# Exploring substitutions in a minibinder for virginiamycin B lyase

Target, virginiamycin B lyase: MIACGPDDAVWFTLNRANAIGRIDLDGETTLHPLPGPGAPVGLTRGADDALWFVDIAAGRVGRIAVDGAIRMFPLPDPTAKPHAITALPSGDCWFTEWGANRLGRITPTGAITEYDLPTPESEPHGLTVGPDGAVWTALETGAVARIAP

Starting binder: GIDELFESLYKLLDEYAKNPQIQDAIISTIQFAEVVEKYKNHSKFPELIELAKEFAEEMIEAAKNGEDDESFEKIIIKYLQEFVKIVR

Folding the sequences together gives this model.
Amino acid sequence: MIACGPDDAVWFTLNRANAIGRIDLDGETTLHPLPGPGAPVGLTRGADDALWFVDIAAGRVGRIAVDGAIRMFPLPDPTAKPHAITALPSGDCWFTEWGANRLGRITPTGAITEYDLPTPESEPHGLTVGPDGAVWTALETGAVARIAP
Amino acid sequence: GIDELFESLYKLLDEYAKNPQIQDAIISTIQFAEVVEKYKNHSKFPELIELAKEFAEEMIEAAKNGEDDESFEKIIIKYLQEFVKIVR
Repeated sequence: MIACGPDDAVWFTLNRANAIGRIDLDGETTLHPLPGPGAPVGLTRGADDALWFVDIAAGRVGRIAVDGAIRMFPLPDPTAKPHAITALPSGDCWFTEWGANRLGRITPTGAITEYDLPTPESEPHGLTVGPDGAVWTALETGAVARIAP
Repeated sequence: GIDELFESLYKLLDEYAKNPQIQDAIISTIQFAEVVEKYKNHSKFPELIELAKEFAEEMIEAAKNGEDDESFEKIIIKYLQEFVKIVR
């Protein structure tokens, strides 16, 4: 996944390398390995001007500052398999828990709230913020779910 | 222009709603196009739009062929390197 950082660099996840990548306008690429085994997938720029990501293999949310400092936030269920993440202007990030059939929310300080999806085995995959500020998720069943702000 | 590219990508995202790997490729392409859009005033903006279209074709084809995560990572890095060469 790909996001512009607040530092005019482009940030991206490397699932197989277990790292967050950064390329600057001079073309210099830097890799920031995650602490411990993992596989980062979803990435977004947060309102706190850090990059927020999810680690599907280890069941974690992560935050990387532009100086490269990484903080990881374990999910209550390490098998949740989080996949997508998106940021709100409030500073909160929303993420999917594909393996656990939930949506999660994390505050900038790391407080996690989880929400069961009403339809079993919906398998939420993607997230986006709609025109009214609501969060939308695409389900593997082919349906779309909406979460009101 | 770039608005037409976004419209095409959102249409494809809906079309492939039941294929997670193709959706991931489309989402990555939307994110790349968002990076390109920040350079809308750059003299080479038309070249950046074409780069985003090429990225879309390569990512979506890789997903349709069932290629692994390492293949997608190589494509992403390749196109980000080309992006930087154009904008700097």

All structures and binding outcomes here are computed predictions, not measurements.

## Candidate 1: Q31N and V84L

The binder's Gln31, in helix 2, touches target Met1 and Ile2 and hydrogen-bonds to the Ile2 backbone. Its Val84, in helix 4, rests against target Ile23 and Leu25. Would dropping Q31N with V84L mean missing a better binder?

Prediction: No, drop it; modelled binding declines sharply.

No reliable bound arrangement emerges. The shorter asparagine may miss the hydrogen bond, or leucine may crowd its neighbors. The starting design remains the parent, the best design so far, on which each candidate is built.

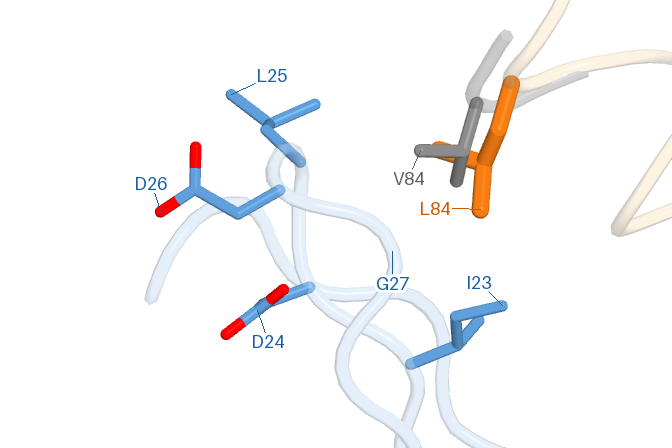
V84L beside target Ile23 through Gly27, with the old side chain gray, the new one orange and target residues blue. The close-ups each come from a single predicted structure, whose polar contacts are dashed; a bond that most other predictions lack is treated as absent in the text.

## Candidate 2: F32L

Binder Phe32, in helix 2, leans on target Ile2. Could you check whether F32L gives the target a stronger partner than the parent?

Prediction: No, an equivalent one is expected.

Leucine only grazes Ile2, suggesting that full aromatic contact here is dispensable. The parent stays.

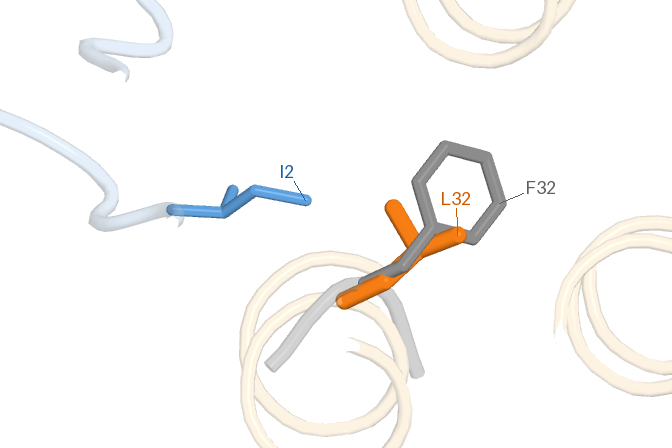
F32L beside target Ile2.

## Candidate 3: E73T

Binder Glu73, in helix 4, touches target Leu14 and hydrogen-bonds to the backbone of target loop residues Asn15 and Arg16. True or false: E73T strengthens binding.

Prediction: False; computed binding gets weaker.

Threonine loses both bonds and scarcely reaches Leu14. A carboxylate probably suits this loop's backbone NH groups better than a short, neutral side chain does.

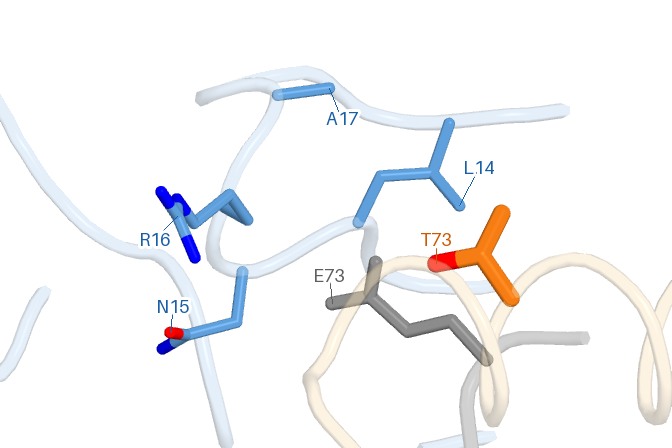
E73T beside target Leu14, Asn15, Arg16 and Ala17.

## Candidate 4: P20Y

Binder Pro20, in helix 2, contacts target His125 and Glu140, and its backbone hydrogen-bonds to His125. Does P20Y hurt binding?

Prediction: No, modelled binding is essentially unchanged.

Tyrosine keeps both neighbors, reaches target Trp98 and hydrogen-bonds to Glu140, but the bond to His125 disappears. Gains and losses may cancel, and the parent stays.

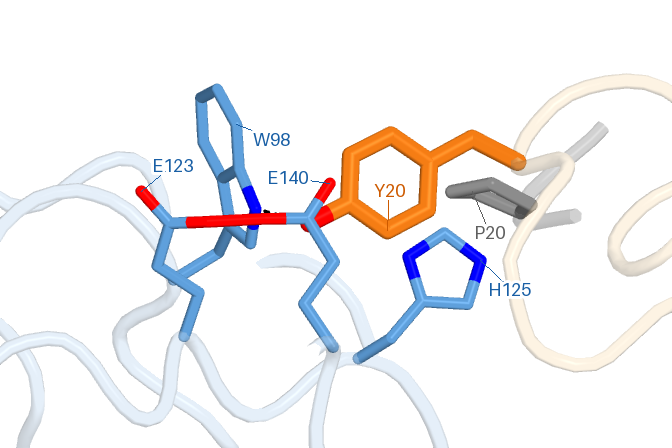
P20Y among target Trp98, Glu123, His125 and Glu140.

## Candidate 5: E73D

This substitution shortens binder Glu73, which touches target Leu14 and bonds to the Asn15 and Arg16 backbone, by one carbon. Would dropping E73D mean missing a better binder?

Prediction: Yes, keep it; it is expected to bind better.

Aspartate retains those contacts and adds a hydrogen bond to the backbone of target Ala17. Binder Ile77 now reaches target Leu14, and binder Glu70 meets target Arg16. The shorter side chain seems to seat its carboxylate more snugly in the loop. This candidate becomes the parent.

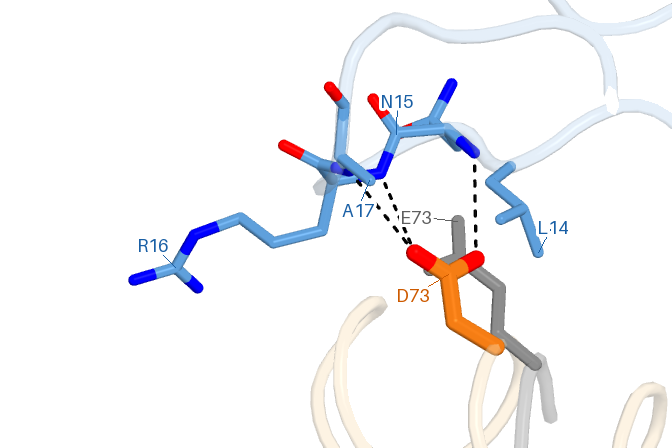
E73D against target Leu14 through Ala17.

## Candidate 6: D68Q and D69T

In helix 4, binder Asp68 forms a salt bridge with target Arg16, while binder Asp69 touches target Asn15 and Arg16. Can you tell whether D68Q with D69T makes a stronger partner?

Prediction: Yes, a stronger partner in the model.

Gln68 has no lasting target contact, and Thr69 only brushes Asn15 and Arg16. These contacts do not explain the gain, and neither substitution can be credited alone. Both join E73D in the new parent.

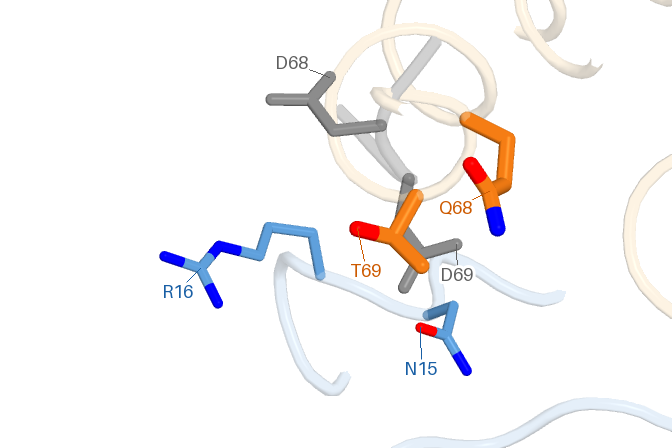
D68Q and D69T near target Asn15 and Arg16.

## Candidate 7: E47D

Binder Glu47, in helix 3, has no consistent contact with the target. True or false: E47D strengthens binding.

Prediction: False; computed binding is essentially unchanged.

Aspartate also stays clear of the target, and keeping the same charge away from the interface probably changes little. The parent stays.

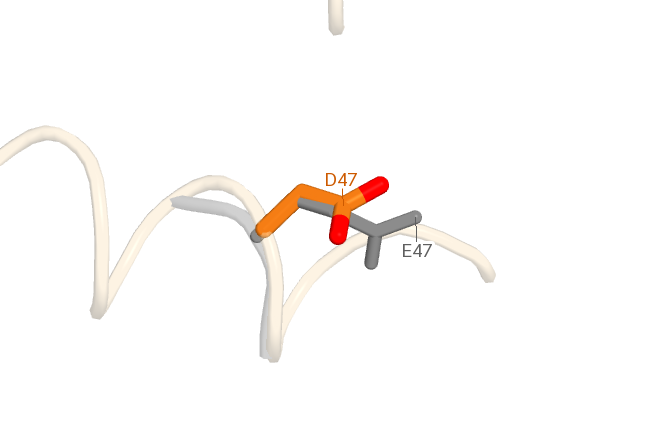
E47D, with no target residue close enough to draw.

## Candidate 8: P46N

Binder Pro46, also in helix 3, sits away from the target. Does P46N hurt binding?

Prediction: No, expected binding stays about the same.

Asparagine finds no target partner either, and the binder apparently tolerates the extra backbone freedom. The substitution is not carried forward.

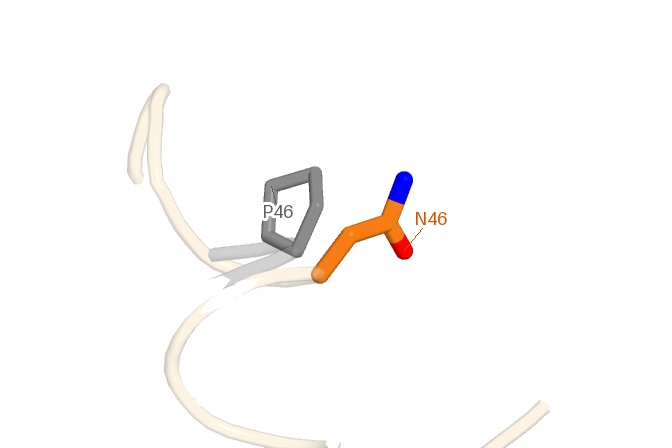
P46N, with no target residue near enough to show.

## Candidate 9: Q23N

In the parent, Gln23 of helix 2 lies against target His125. If I leave Q23N off the panel, do I miss a better binder?

Prediction: No, it is modelled to bind about the same.

Asparagine loses that contact, while binder Thr69 gains a hydrogen bond to target Asn15. Either the lost contact matters little or the new one compensates. The parent stays.

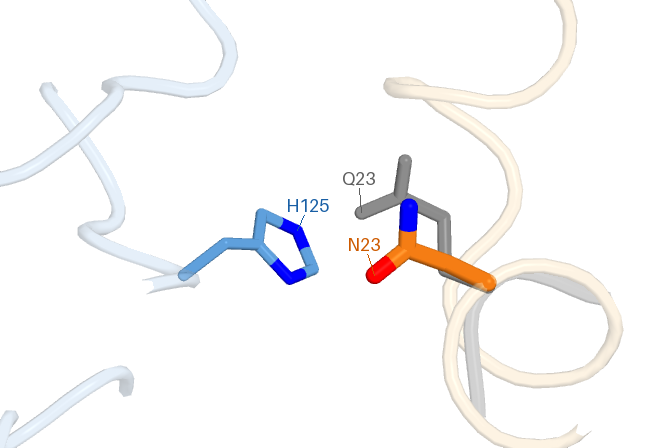
Q23N near target His125.

## Candidate 10: L80E and R88E

Binder Leu80, in helix 4, nestles against target Val10, Phe12 and Ile23. The binder's terminal Arg88 hydrogen-bonds to the backbone of target Asp26. Could you check whether L80E with R88E gives a stronger partner?

Prediction: No, a far weaker one is expected.

The model finds no dependable placement. Burying a charge against hydrophobic strands is a likely cause, though reversing the charge near Asp26 could also contribute.

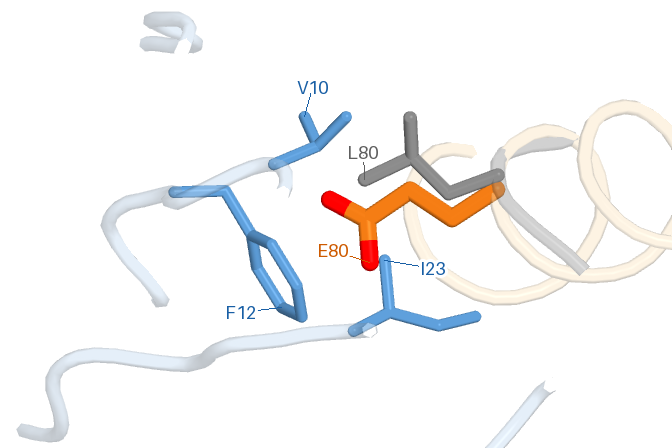
L80E, laid onto the parent's pose, beside target Val10, Phe12 and Ile23.

## Candidate 11: Q31E and D73E

Binder Gln31 touches target Met1 and bonds to the Ile2 backbone, while binder Asp73 bonds to the target backbone from Asn15 to Ala17. True or false: Q31E with D73E strengthens binding.

Prediction: False; modelled binding gets much weaker.

Glu31 keeps glutamine's contacts, but Glu73 misses Ala17, and binder Ile77 leaves target Leu14. Undoing E73D plausibly explains some of the loss, and the new charge at position 31 may add to it.

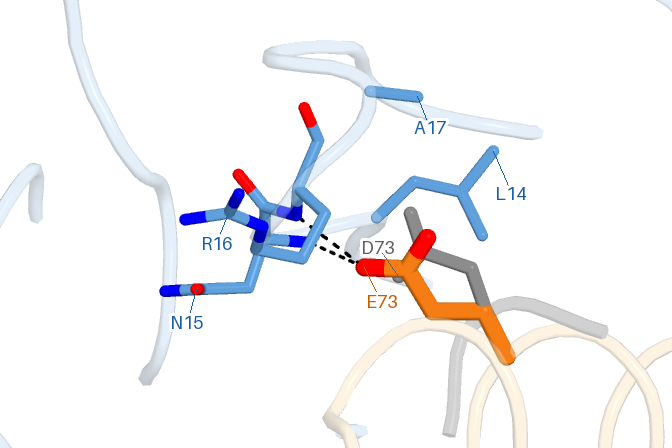
D73E beside target Leu14 through Ala17.

## Candidate 12: F83P

Binder Phe83, in helix 4, only skims target Val10. Does F83P hurt binding?

Prediction: Yes, it hurts computed binding.

Proline makes no stable target contact. Binder Val84 loses target Ile23, although binder Leu80 gains target Ile2. Lacking a backbone NH, proline probably distorts the helix that presents these residues.

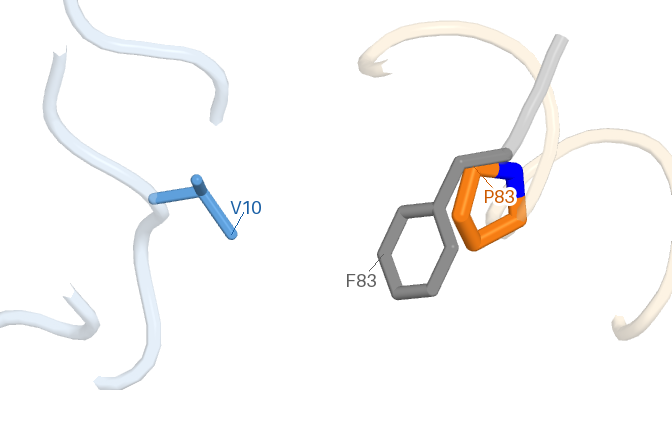
F83P near target Val10.

## Candidate 13: E34Q

Binder Glu34, in helix 2, has no regular partner on the target. Would discarding E34Q cost us a better binder?

Prediction: No, it is expected to bind about the same.

Glutamine is equally unengaged, so this charge appears unimportant. The parent stays.

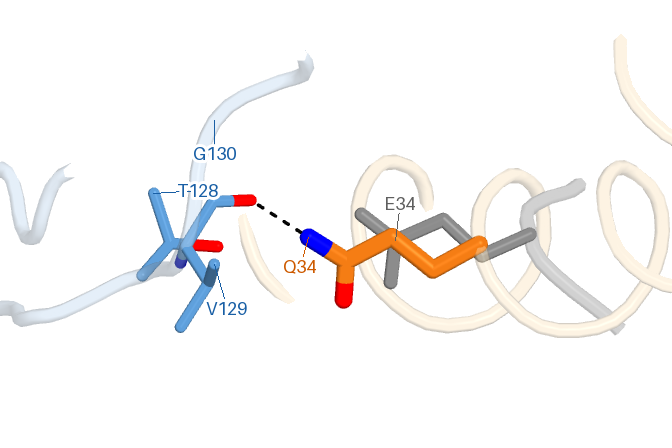
E34Q with target Thr128, Val129 and Gly130.

## Candidate 14: D73L

Binder Asp73 touches target Leu14 and Arg16 and bonds to the loop backbone from Asn15 to Ala17. Can you judge whether D73L offers a stronger partner?

Prediction: No, a much weaker one in the model.

No convincing complex forms. Leucine resembles aspartate in shape, but its side chain cannot accept hydrogen bonds, which suggests that polar chemistry is what counts here.

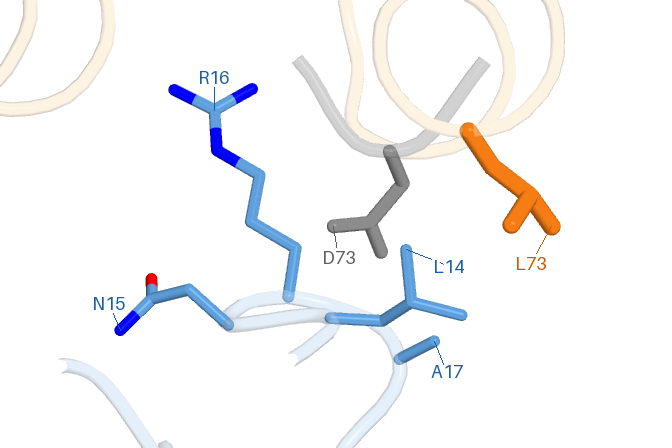
D73L with target Leu14 through Ala17.

## Candidate 15: E37K and D73E

Binder Glu37, in helix 2, makes no persistent target contact, whereas binder Asp73 holds the target's Asn15 to Ala17 loop. True or false: E37K with D73E strengthens binding.

Prediction: False; computed binding falls steeply.

Lys37 remains free of the target. Glu73 again misses Ala17, and binder Ile77 and Gln23 lose target Leu14 and His125, respectively. The recurring pattern casts suspicion on D73E, without clearing E37K.

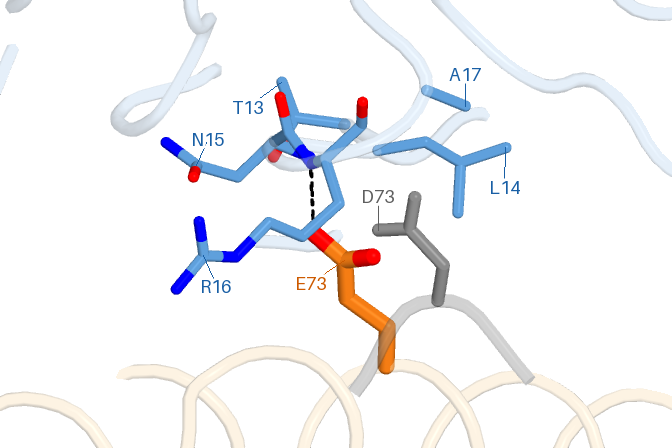
D73E beside target Thr13 through Ala17.

## Candidate 16: D24H and T69Q

Binder Asp24, in helix 2, touches target Met1 and hydrogen-bonds to target His83. Binder Thr69 lightly brushes target Asn15 and Arg16. Does D24H with T69Q hurt binding?

Prediction: Yes, it greatly hurts modelled binding.

His24 keeps Met1 but loses the His83 bond, while Gln69 settles against Asn15. The missing bond is a plausible cause, though the two effects cannot be separated.

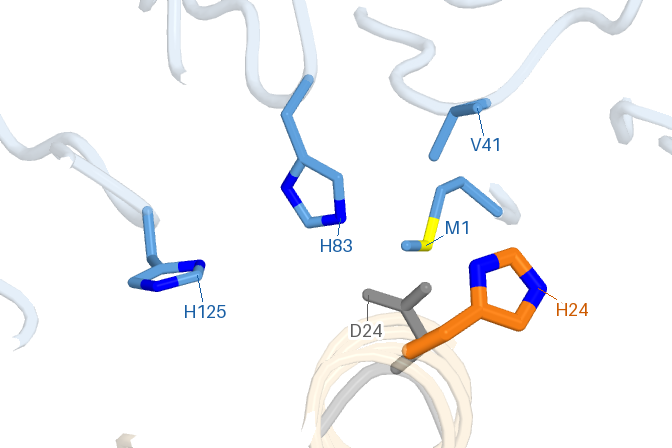
D24H among target Met1, Val41, His83 and His125.

## Candidate 17: L80F

Binder Leu80 fills the patch formed by target Val10, Phe12 and Ile23. Would passing over L80F mean missing a better binder?

Prediction: No, drop it; expected binding declines sharply.

Phenylalanine keeps Val10 and Ile23 but trades target Phe12 for Ile2, which binder Phe32 no longer touches. The ring is probably too bulky to fit without disturbing its surroundings.

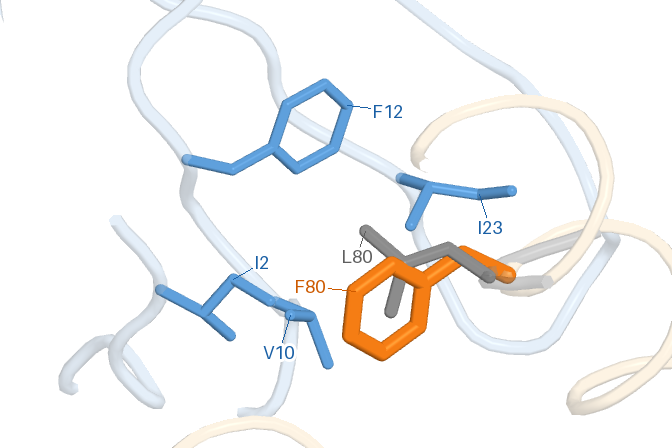
L80F among target Ile2, Val10, Phe12 and Ile23.

## Candidate 18: D24Q

Here binder Asp24, which touches target Met1 and bonds to target His83, changes alone. Could you check whether D24Q makes a stronger partner?

Prediction: No, a weaker one is expected.

Like histidine, glutamine retains Met1 but loses the His83 bond, and binder Gln23 leaves target His125. A short carboxylate seems better suited to this histidine-lined spot.

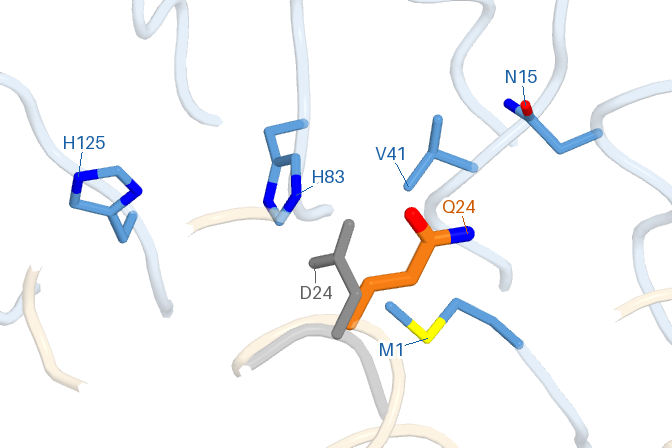
D24Q among target Met1, Asn15, Val41, His83 and His125.

## Candidate 19: L80V

This substitution shrinks binder Leu80 where it meets target Val10, Phe12 and Ile23. True or false: L80V strengthens binding.

Prediction: False; modelled binding is essentially unchanged.

Valine reaches the same residues. Target Val10 gains contact with binder Phe83 and loses it with binder Val35. The patch apparently accepts a smaller aliphatic group, but the parent stays.

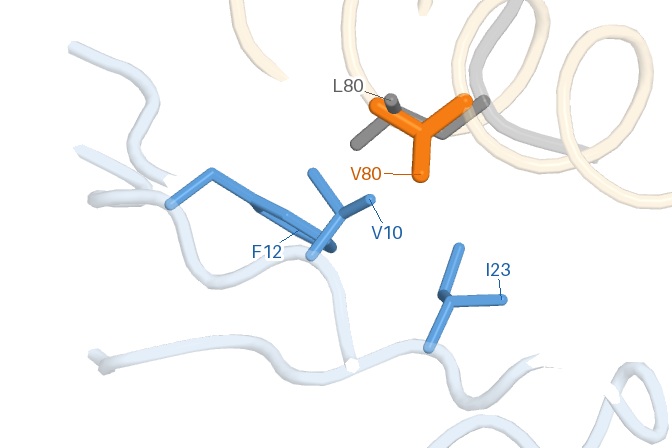
L80V against target Val10, Phe12 and Ile23.

## What this target wants from a binder

The best design is candidate 6, carrying D68Q, D69T and E73D. It has a confidently modelled interface and is predicted to bind far better than the starting design.

Final binder: GIDELFESLYKLLDEYAKNPQIQDAIISTIQFAEVVEKYKNHSKFPELIELAKEFAEEMIEAAKNGEQTESFDKIIIKYLQEFVKIVR

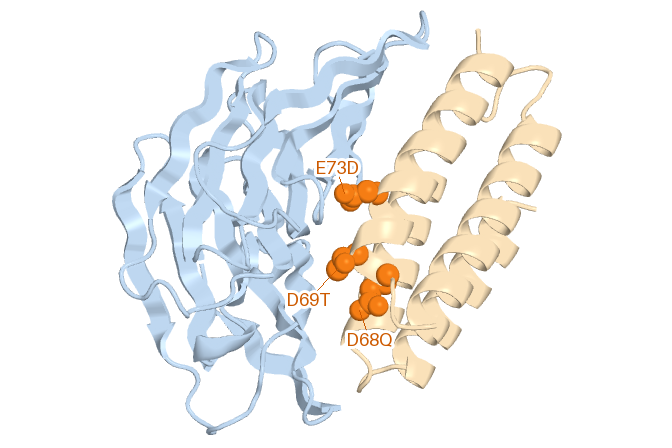
The final complex, with the target pale blue, the binder pale orange and side chains that differ from the start as orange spheres.

The predictions favor short carboxylates at two binder positions: Asp73, bonding to the target backbone from Asn15 to Ala17, and Asp24, bonding to target His83. They also favor a modest aliphatic side chain at binder position 80, leucine or valine, against target Val10, Phe12 and Ile23. Binder Ile76, Ile77 and Val84 extend this hydrophobic face, and binder Gln31 bonds to the backbone of target Ile2, though none of these four is tested alone. The binder's Gln68 and Thr69 are favored as a pair over the original aspartates.

The substitutions tried at binder positions 20, 23, 32, 34, 46 and 47 make little predicted difference. The models argue against lengthening or neutralizing Asp73, replacing Asp24 with a longer neutral residue, putting an aromatic ring or probably a charge at position 80, and interrupting helix 4 with proline at position 83.